Editing an antibody against bacterial ureidoglycolate hydrolase

The target was ureidoglycolate hydrolase, a bacterial enzyme of purine breakdown. Its site consisted mostly of loops, with a few strand residues, and mixed charged side chains with nonpolar ones. The binder was an antibody Fv made of VH and VL domains.

Target sequence: MKLVVRSLEQEIFKPFGRVLEPWSQEIPEVTEPGAFDFFVLFKESATSWQVGYLEQKADAFCRLECHPNTPEVFVPLKGESVIVLANTPVQQGQITAFRLDKPVVLNCGVWHGVISLDGLSEILIVENSDVIDEYFDLEKPIDVSVLG

Starting Fv: VH: EVQLQQSGPELVQPGASVKISCKTSGYDFLLNHMHWVKQSHGKSLEWIGGIFPGSGSTSYKQSFKDKATLTVDKSSSTAYMELNSLTSEDSAVYYCATLQTDYWGQGTLVTVSA VL: DILLTQSPAILSVSPGERVSFSCRASQSVDFYMHWFQQRINGSPRLLIEYISFLASGIPSRFSGSGSGTDFTLTINSVESEDIADYYCQQRTGGRATFGSGTKLEIK

Predicted complex (target, then binder):
């Protein structure tokens, strides 16, 4: 089965989280005319948080990961990557793929895996520092051969 | 059907350069790395380098960094490898291949005559 | 770069015998190990991907196993069409390495 690699569009991405860019008619939280417009795109209470730097070199993965209690922000900086997503229950035939070329936040409990298309992707990760990881082992690794 | 069709054999003098083409069809050229592999007569396969056509990003085995240059032409779905400063040790068959999806060109024989 | 050492260089067996090909990596390669077959005058073709998964159209007499740095390709009952060179390959991060190769001969 081939997975279509989708563009990050909020309507399509909505089941998994939010694409972190202002919408065309979104009102800024703070504005200074002639100077800046500031938008709050995601807001959540956290006791503590961390910023990680992911150097993704893998072009295949054999398990999906989720964080049942906390969201996760992915900010692509360099390279070409695909993020593979699923809601529960996880099956290889029930996964959705997006080109990860814009920042996103994933809802709690979204199963995910990332591959680099061009050998090295650099992604900034913002998340709770007390994050809980759960894993789902795939029967066969997912790689570019399943993308359409 | 998938095809990787390489340019024909090359007979060249030492010190010259050669550019081998690999014209592709039947698969998503932009999503798949193109790799180049050397095989001297009677010897093992040796990875030279790879290029991701979508971004043009390349990687090379260290011993080939100053020998080989990989490029692509997206509009014609064609990959290229240029070998410079040829010596008799460069005489080999050279393959293009999408290693992850197992498509291989037919090979291009390069012969560097003394 | 990762070095893959295959042993032995030549295996000489009779039809119907079980044969195993060894591949040792200079460092752990996780599950990124694959096996290729190259018949005389042919291009290589994929036999096994990700240690143990048969590629499409590959007979069930072929199998793969291993972990970490030590990997094995096995043919349970060798047939004459299996005369070929066999290569292990590590691949990830846009890079690849082939092993030194093992030649299978039929007596």
């Amino acid at each position: 089965m081939k997975l279509v690699v989708r563009s990050l569009e909020q309507e399509i991405f909505k089941p998994f989280g939010r694409v972190l860019e202002p919408w065309s008619q979104e009102i800024p939280e703070v504005t200074e005319p002639g100077a800046f417009d500031f938008f709050v795109l995601f807001k959540e209470s956290a006791t503590s948080w961390q910023v990680g730097y992911l150097e993704q070199k893998a072009d295949a993965f054999c398990r999906l990961e989720c964080h049942p209690n906390t969201p996760e922000v992915f900010v692509p900086l360099k390279g070409e990557s695909v993020i593979v997503l699923a809601n529960t229950p996880v099956q290889q035939g029930q996964i959705t793929a997006f080109r990860l070329d814009k920042p996103v936040v994933l809802n709690c409990g979204v199963w995910h895996g990332v591959i680099s298309l061009d050998g090295l992707s650099e992604i900034l990760i913002v998340e709770n520092s007390d994050v809980i990881d759960e894993y789902f082992d795939l029967e066969k690794p997912i790689d570019v051969s399943v993308l359409g | 059907e998938v095809q990787l069709q390489q340019s024909g054999p090359e007979l060249v003098q030492p010190g010259a350069s050669v550019k081998i083409s690999c014209k592709t069809s039947g698969y998503d050229f932009l999503l798949n790395h193109m790799h180049w592999v050397k095989q001297s007569h009677g010897k093992s396969l040796e990875w030279i380098g790879g290029i991701f056509p979508g971004s043009g990003s390349t990687s090379y085995k260290q011993s080939f960094k100053d020998k080989a240059t990989l490029t692509v032409d997206k509009s014609s779905s064609t990959a290229y490898m240029e070998l410079n400063s040829l010596t008799s040790e460069d005489s080999a068959v050279y393959y293009c291949a999408t290693l992850q999806t197992d498509y291989w060109g037919q090979g291009t024989l390069v012969t560097v005559s003394a | 770069d990762i070095l893959l050492t295959q042993s032995p260089a030549i295996l000489s067996v009779s039809p119907g015998e079980r044969v195993s090909f060894s591949c040792r990596a200079s460092q752990s390669v996780d599950f990124y190990m694959h096996w290729f077959q190259q018949r005389i005058n042919g291009s290589p073709r994929l036999l096994i991907e990700y240690i143990s998964f048969l590629a499409s159209g590959i007979p069930s007499r072929f199998s793969g196993s291993g972990s970490g740095t030590d990997f094995t390709l096995t043919i349970n009952s060798v047939e004459s069409e299996d005369i070929a060179d066999y290569y292990c390959q590590q691949r990830t991060g846009g890079r690849a390495t082939f092993g030194s190769g093992t030649k299978l001969e039929i007596k």

All structures and binding effects described here were computed, not measured in a laboratory. Numbering is sequential along each chain and follows no antibody scheme. Binder residues carry a VH or VL label, and all others belong to the target.

In the starting model, VH CDR-H1 and CDR-H2 lay against Glu80, Leu117 and Asp118, while CDR-H3 reached Asp59 and the stretch from Asp143 to Ser145. VL covered Lys57, Ala60 to Cys62, Glu139 to Pro141, and Asp143. Each mutant was built from the best design so far, called the parent, and compared with it.

The first mutant combined VH Ser57Glu with VL Tyr50Arg, and predicted binding was much weaker. In the parent, VL Tyr50 in CDR-L2 lay against Ala60, Pro141 and Asp143 and hydrogen-bonded to Asp143, while VH Ser57 in CDR-H2 only grazed Asp118. The mutant could not be placed reliably, so its contacts were unknown. Losing the ring and putting an acid near Asp118 were both plausible costs.

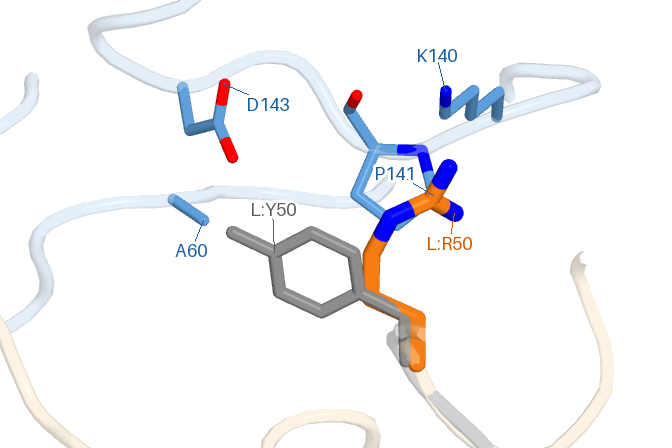
VL Tyr50Arg is overlaid on the parent's pose near Ala60, Lys140, Pro141 and Asp143, with the old side chain gray, the new one orange and target residues blue. Dashes in these pictures mark polar contacts in a single prediction; the text follows the consensus of the predictions, so the two can differ.

VH Ser55Glu, again with VL Tyr50Arg, was also predicted to be strongly deleterious. VH Ser55 in CDR-H2 had touched Glu80 and hydrogen-bonded to Asp118, so a glutamate there risked repulsion from both. No dependable pose emerged. Suspicion fell on the shared VL edit, although both mutants had also added an acid near an acidic patch.

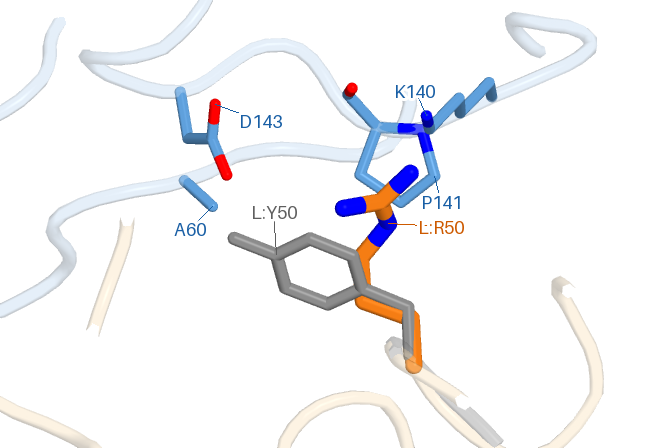
VL Tyr50Arg is overlaid on the parent's pose beside Ala60, Lys140, Pro141 and Asp143.

Pairing VH Gln100Arg with VL Tyr50Phe was predicted to be neutral, and the parent was retained. VL Phe50 kept the tyrosine's packing without its hydrogen bond, suggesting that the ring mattered more than the hydroxyl. In CDR-H3, VH Arg100 gave up the glutamine's contacts with Asp143 and Val144, kept its bond to the Asp59 backbone and added a salt bridge to Asp59. Gains and losses may have cancelled.

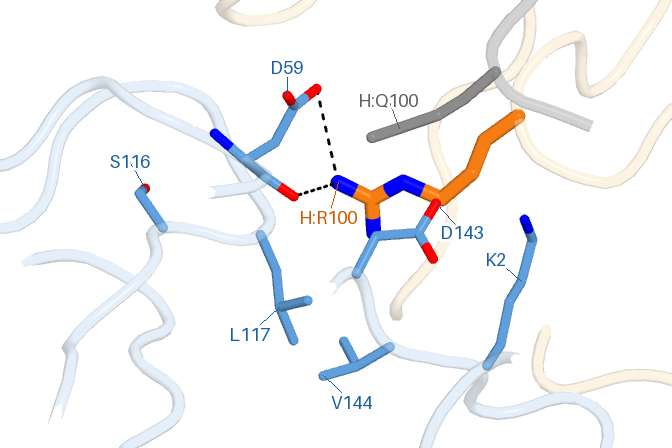
VH Gln100Arg is shown with Lys2, Asp59, Ser116, Leu117, Asp143 and Val144.

With VH Ser55Asn and VL Tyr50Ser, computed binding went down sharply. The pose was again too uncertain to read. Serine could not span Ala60, Pro141 and Asp143 as the ring had, and since this mutant added no charge, it strengthened the case for a ring at VL 50. The effect of VH Asn55 remained unresolved.

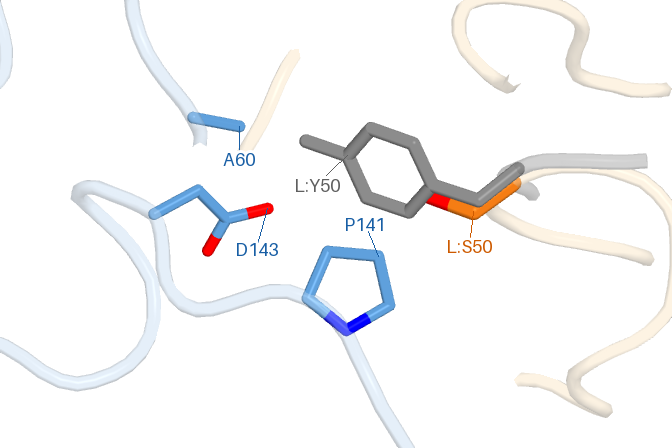
VL Tyr50Ser is shown with Ala60, Pro141 and Asp143.

The combination of VH Ser57Arg and VL Tyr32Phe was predicted to improve binding, and it became the parent. Where the serine had hardly reached the target, VH Arg57 lay along Asp118 and Leu120 and hydrogen-bonded to the Leu120 backbone. Its length and positive charge seemed suited to this acidic edge. VL Phe32 in CDR-L1 lost the tyrosine's bond to the Ala60 backbone and made only slight contact. The arginine was therefore the likelier contributor, though it was not tested alone.

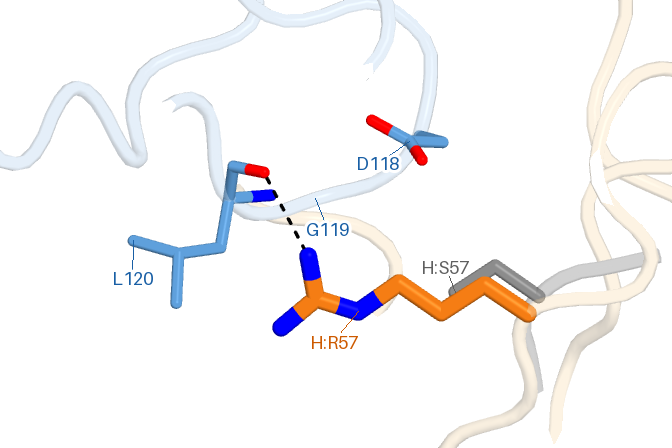
VH Ser57Arg is shown with Asp118, Gly119 and Leu120.

VH Leu31Pro with VL Gly93Val was expected to reduce affinity. VL Gly93 in CDR-L3 had formed a backbone-to-backbone hydrogen bond with Lys57. The valine lost it and instead pressed against Ala58, Asp59, Asp118 and Gly119, while the bonds from VL Thr92 to Asp59 and VH Ser55 to Asp118 disappeared. In CDR-H1, VH Pro31 touched Val146, where the leucine had only brushed Leu117 and Val144. The extra packing apparently did not repay the lost hydrogen bonds.

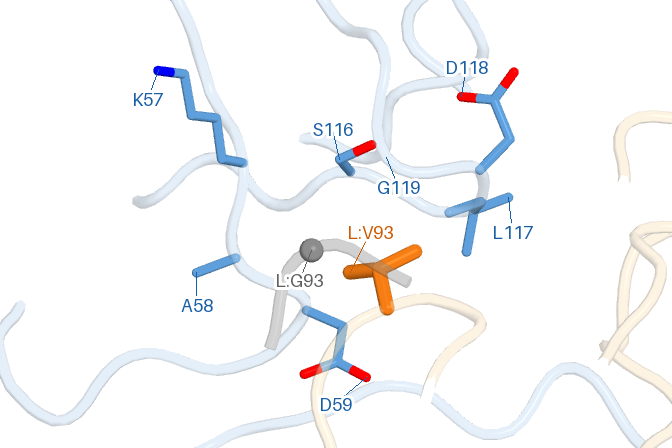
VL Gly93Val is shown with Lys57 to Asp59 and Ser116 to Gly119.

For VH Phe52Val with VL Phe32Trp, predicted binding was far weaker. VH Phe52 in CDR-H2 had covered Glu80, Leu117 and Asp118, but valine reached only Asp118, and VH Arg57 no longer packed against Leu120. VL Trp32 made firmer contact with Ala58 and Ala60, yet its neighbour VL Phe31 lost Ala60. Shrinking the VH ring probably hurt, and the tryptophan may have crowded its own loop.

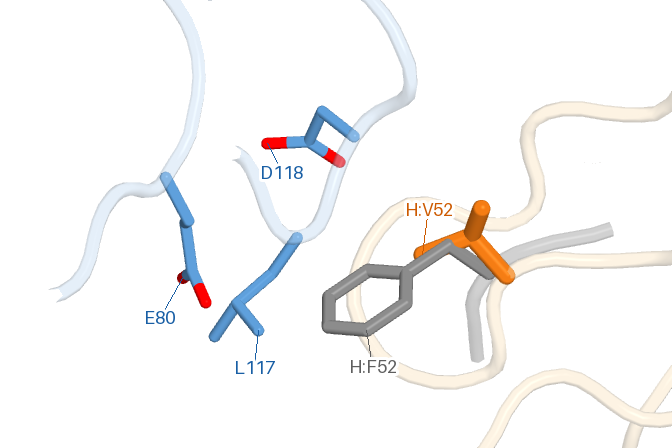
VH Phe52Val is shown with Glu80, Leu117 and Asp118.

VH Gln100Leu and VL Phe53Ile together left computed binding about the same, and neither was kept. VH Leu100 exchanged the hydrogen bond to Asp143 for packing that extended to Ser145. VL Ile53 in CDR-L2 lost the phenylalanine's contact with Glu139 but held Lys140 and Pro141. Both positions appeared to tolerate an aliphatic side chain that covered similar ground.

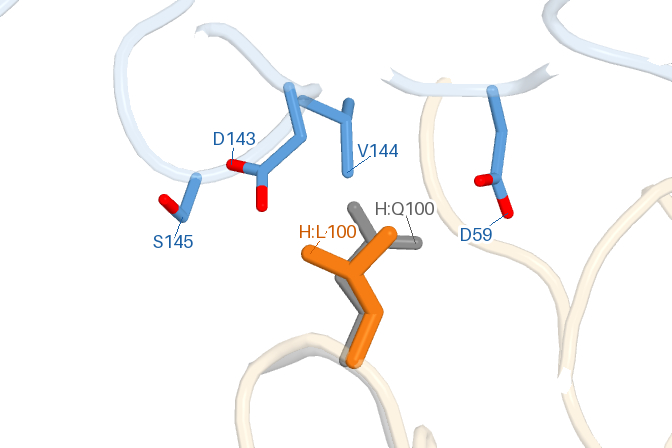
VH Gln100Leu is shown with Asp59, Asp143, Val144 and Ser145.

A mutant carrying VL Phe53Ser and VL Gly94Glu was predicted to impair binding severely. VL Ser53 scarcely reached Lys140 and left Glu139 and Pro141 altogether. VL Glu94 in CDR-L3 rested on Gly119, bringing a negative charge to where the glycine had skimmed Asp59. Hydrogen bonds around Asp59 rearranged, and VH Arg57 lost its packing on Leu120. Either the missing nonpolar cover or the added acid could have been responsible.

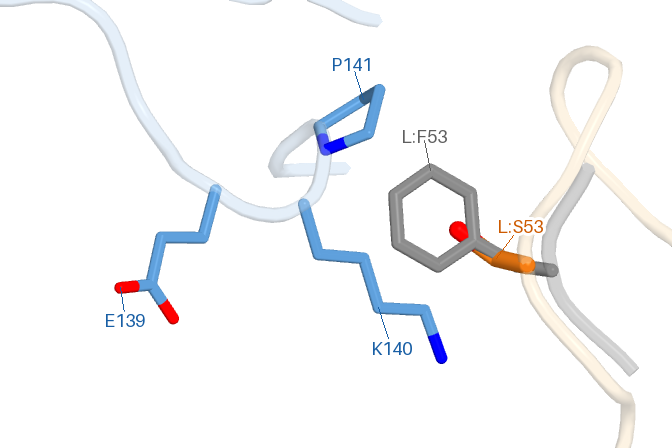
VL Phe53Ser is shown with Glu139, Lys140 and Pro141.

Computed binding went down with VH Arg57Tyr and VL Phe53Leu. VH Tyr57 still lay on Asp118 but lacked the arginine's charge and its hold on Leu120. VL Leu53 touched only Lys140. Isoleucine at that position had also kept Pro141, hinting that reaching the proline mattered more than hydrophobicity alone.

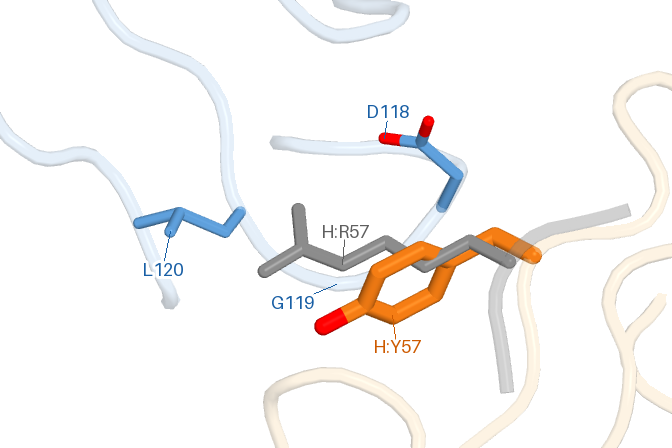
VH Arg57Tyr is shown with Asp118, Gly119 and Leu120.

VL Tyr50Trp plus VL Gly93Tyr was expected to reduce affinity greatly. VL Trp50 kept the old packing and added Lys140, but lost the bond to Asp143. VL Tyr93 lay against Lys57 and Ala58 without the glycine's backbone bond. Since phenylalanine at VL 50 had been tolerated without a bond to Asp143, excess bulk at one or both positions was the more likely problem.

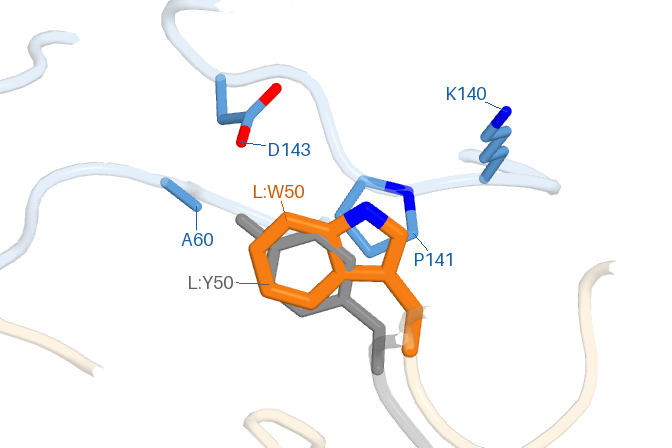
VL Tyr50Trp is shown with Ala60, Lys140, Pro141 and Asp143.

VH Leu99Tyr with VL Thr92Asn was predicted to be beneficial, and this mutant became the parent. VH Leu99 in CDR-H3 had made no consistent contact, whereas the tyrosine packed against Asp59 and hydrogen-bonded to it. In CDR-L3, VL Asn92 bonded to the Asp59 backbone in place of the threonine's bond to the side chain, and the VL Gly93 backbone also gained a bond to Asp59. Both domains now met this aspartate with uncharged polar groups, which may explain the gain.

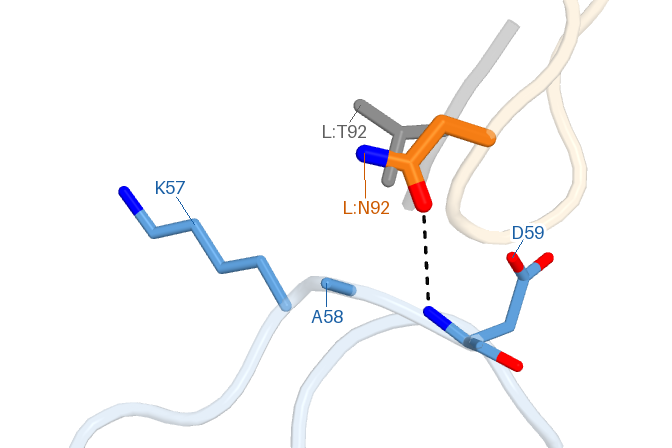
VL Thr92Asn is shown with Lys57, Ala58 and Asp59.

When VL Phe31Val was combined with VL Phe53Glu, predicted binding fell steeply. VL Phe31 in CDR-L1 had spanned Ala60, Phe61, Cys62 and Pro141, and valine retained only Cys62. VL Glu53 formed a salt bridge with Lys140, but framework residue VL Glu49 lost its own, so the lysine merely changed partners. Both edited positions lost Pro141, which probably left this nonpolar patch poorly covered.

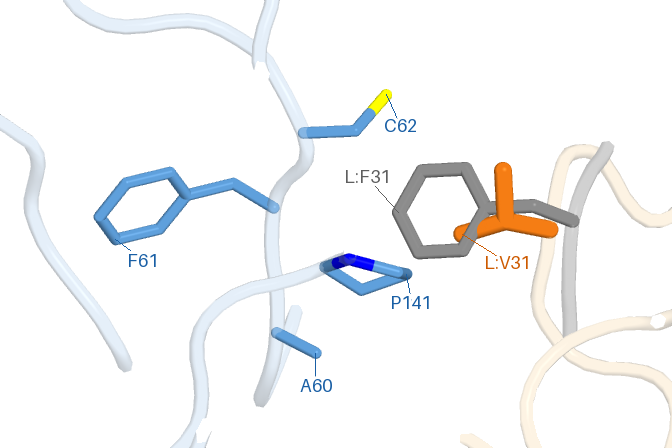
VL Phe31Val is shown with Ala60, Phe61, Cys62 and Pro141.

The CDR-H1 edits VH Asn32Ser and VH His33Asn were expected to enhance affinity and were carried forward. VH Ser32 settled against Val146, which the asparagine had only grazed. VH Asn33 made no lasting contact, giving up the histidine's packing on Asp118 and bond to the Leu117 backbone. Elsewhere, VH Gln100 gained contact with Lys2 and a bond to the Val144 backbone, while VL Glu49 lost its bridge to Lys140. The edited residues' own contacts did not explain the gain well, though their smaller size may have let the Fv reseat.

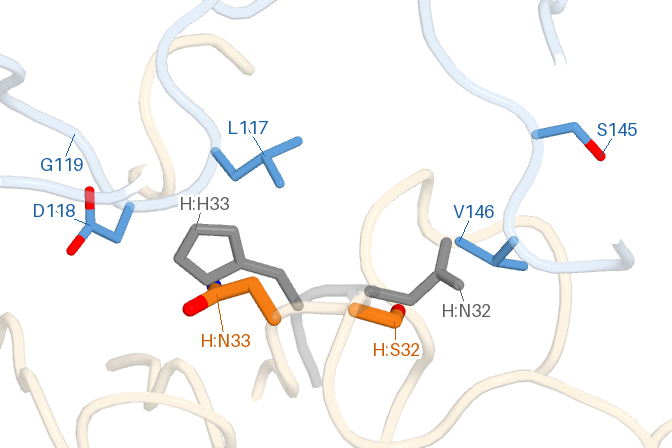
VH His33Asn and VH Asn32Ser are shown with Leu117, Asp118, Gly119, Ser145 and Val146.

That mutant was the best design overall, with much stronger predicted binding than the start and a confidently modelled interface. It carried VH Asn32Ser, VH His33Asn, VH Ser57Arg, VH Leu99Tyr, VL Tyr32Phe and VL Thr92Asn.

Final Fv: VH: EVQLQQSGPELVQPGASVKISCKTSGYDFLLSNMHWVKQSHGKSLEWIGGIFPGSGRTSYKQSFKDKATLTVDKSSSTAYMELNSLTSEDSAVYYCATYQTDYWGQGTLVTVSA VL: DILLTQSPAILSVSPGERVSFSCRASQSVDFFMHWFQQRINGSPRLLIEYISFLASGIPSRFSGSGSGTDFTLTINSVESEDIADYYCQQRNGGRATFGSGTKLEIK

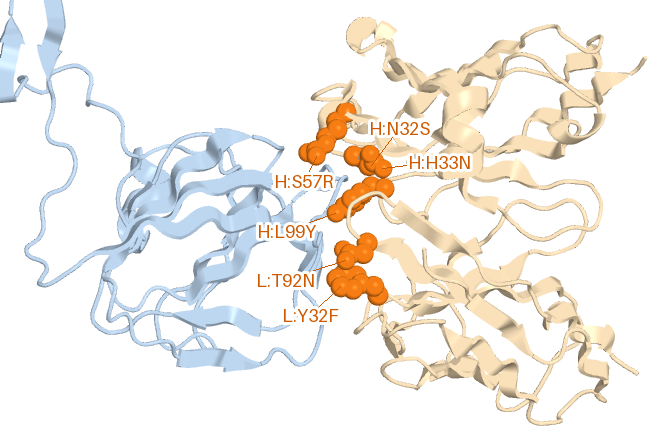
The whole final complex is shown with the target pale blue, the binder pale orange and side chains that differ from the start as orange spheres.

With the caution that every edit came in a pair, the predictions favored nonpolar cover around Ala60 and Pro141: phenylalanine at VL 31, tyrosine or phenylalanine at VL 50, and phenylalanine or isoleucine at VL 53. At Glu80, Leu117 and Asp118 they favored the ring of VH Phe52, with VH Arg57 alongside, which in the final model formed a salt bridge to Asp118 and bonded to the Leu120 backbone. Around Asp59 they favored VH Tyr99 for packing, and VL Asn92 and the VL Gly93 backbone for hydrogen bonds. Smaller polar residues suited VH 32 and VH 33, while VH 100 tolerated glutamine, arginine or leucine.

The predictions disfavored replacing the interface rings with small or charged side chains, adding bulk at VL 93, and placing acids near Asp59, Glu80 or Asp118. Tryptophan at VL 32 or VL 50 appeared only in mutants with much weaker predicted binding.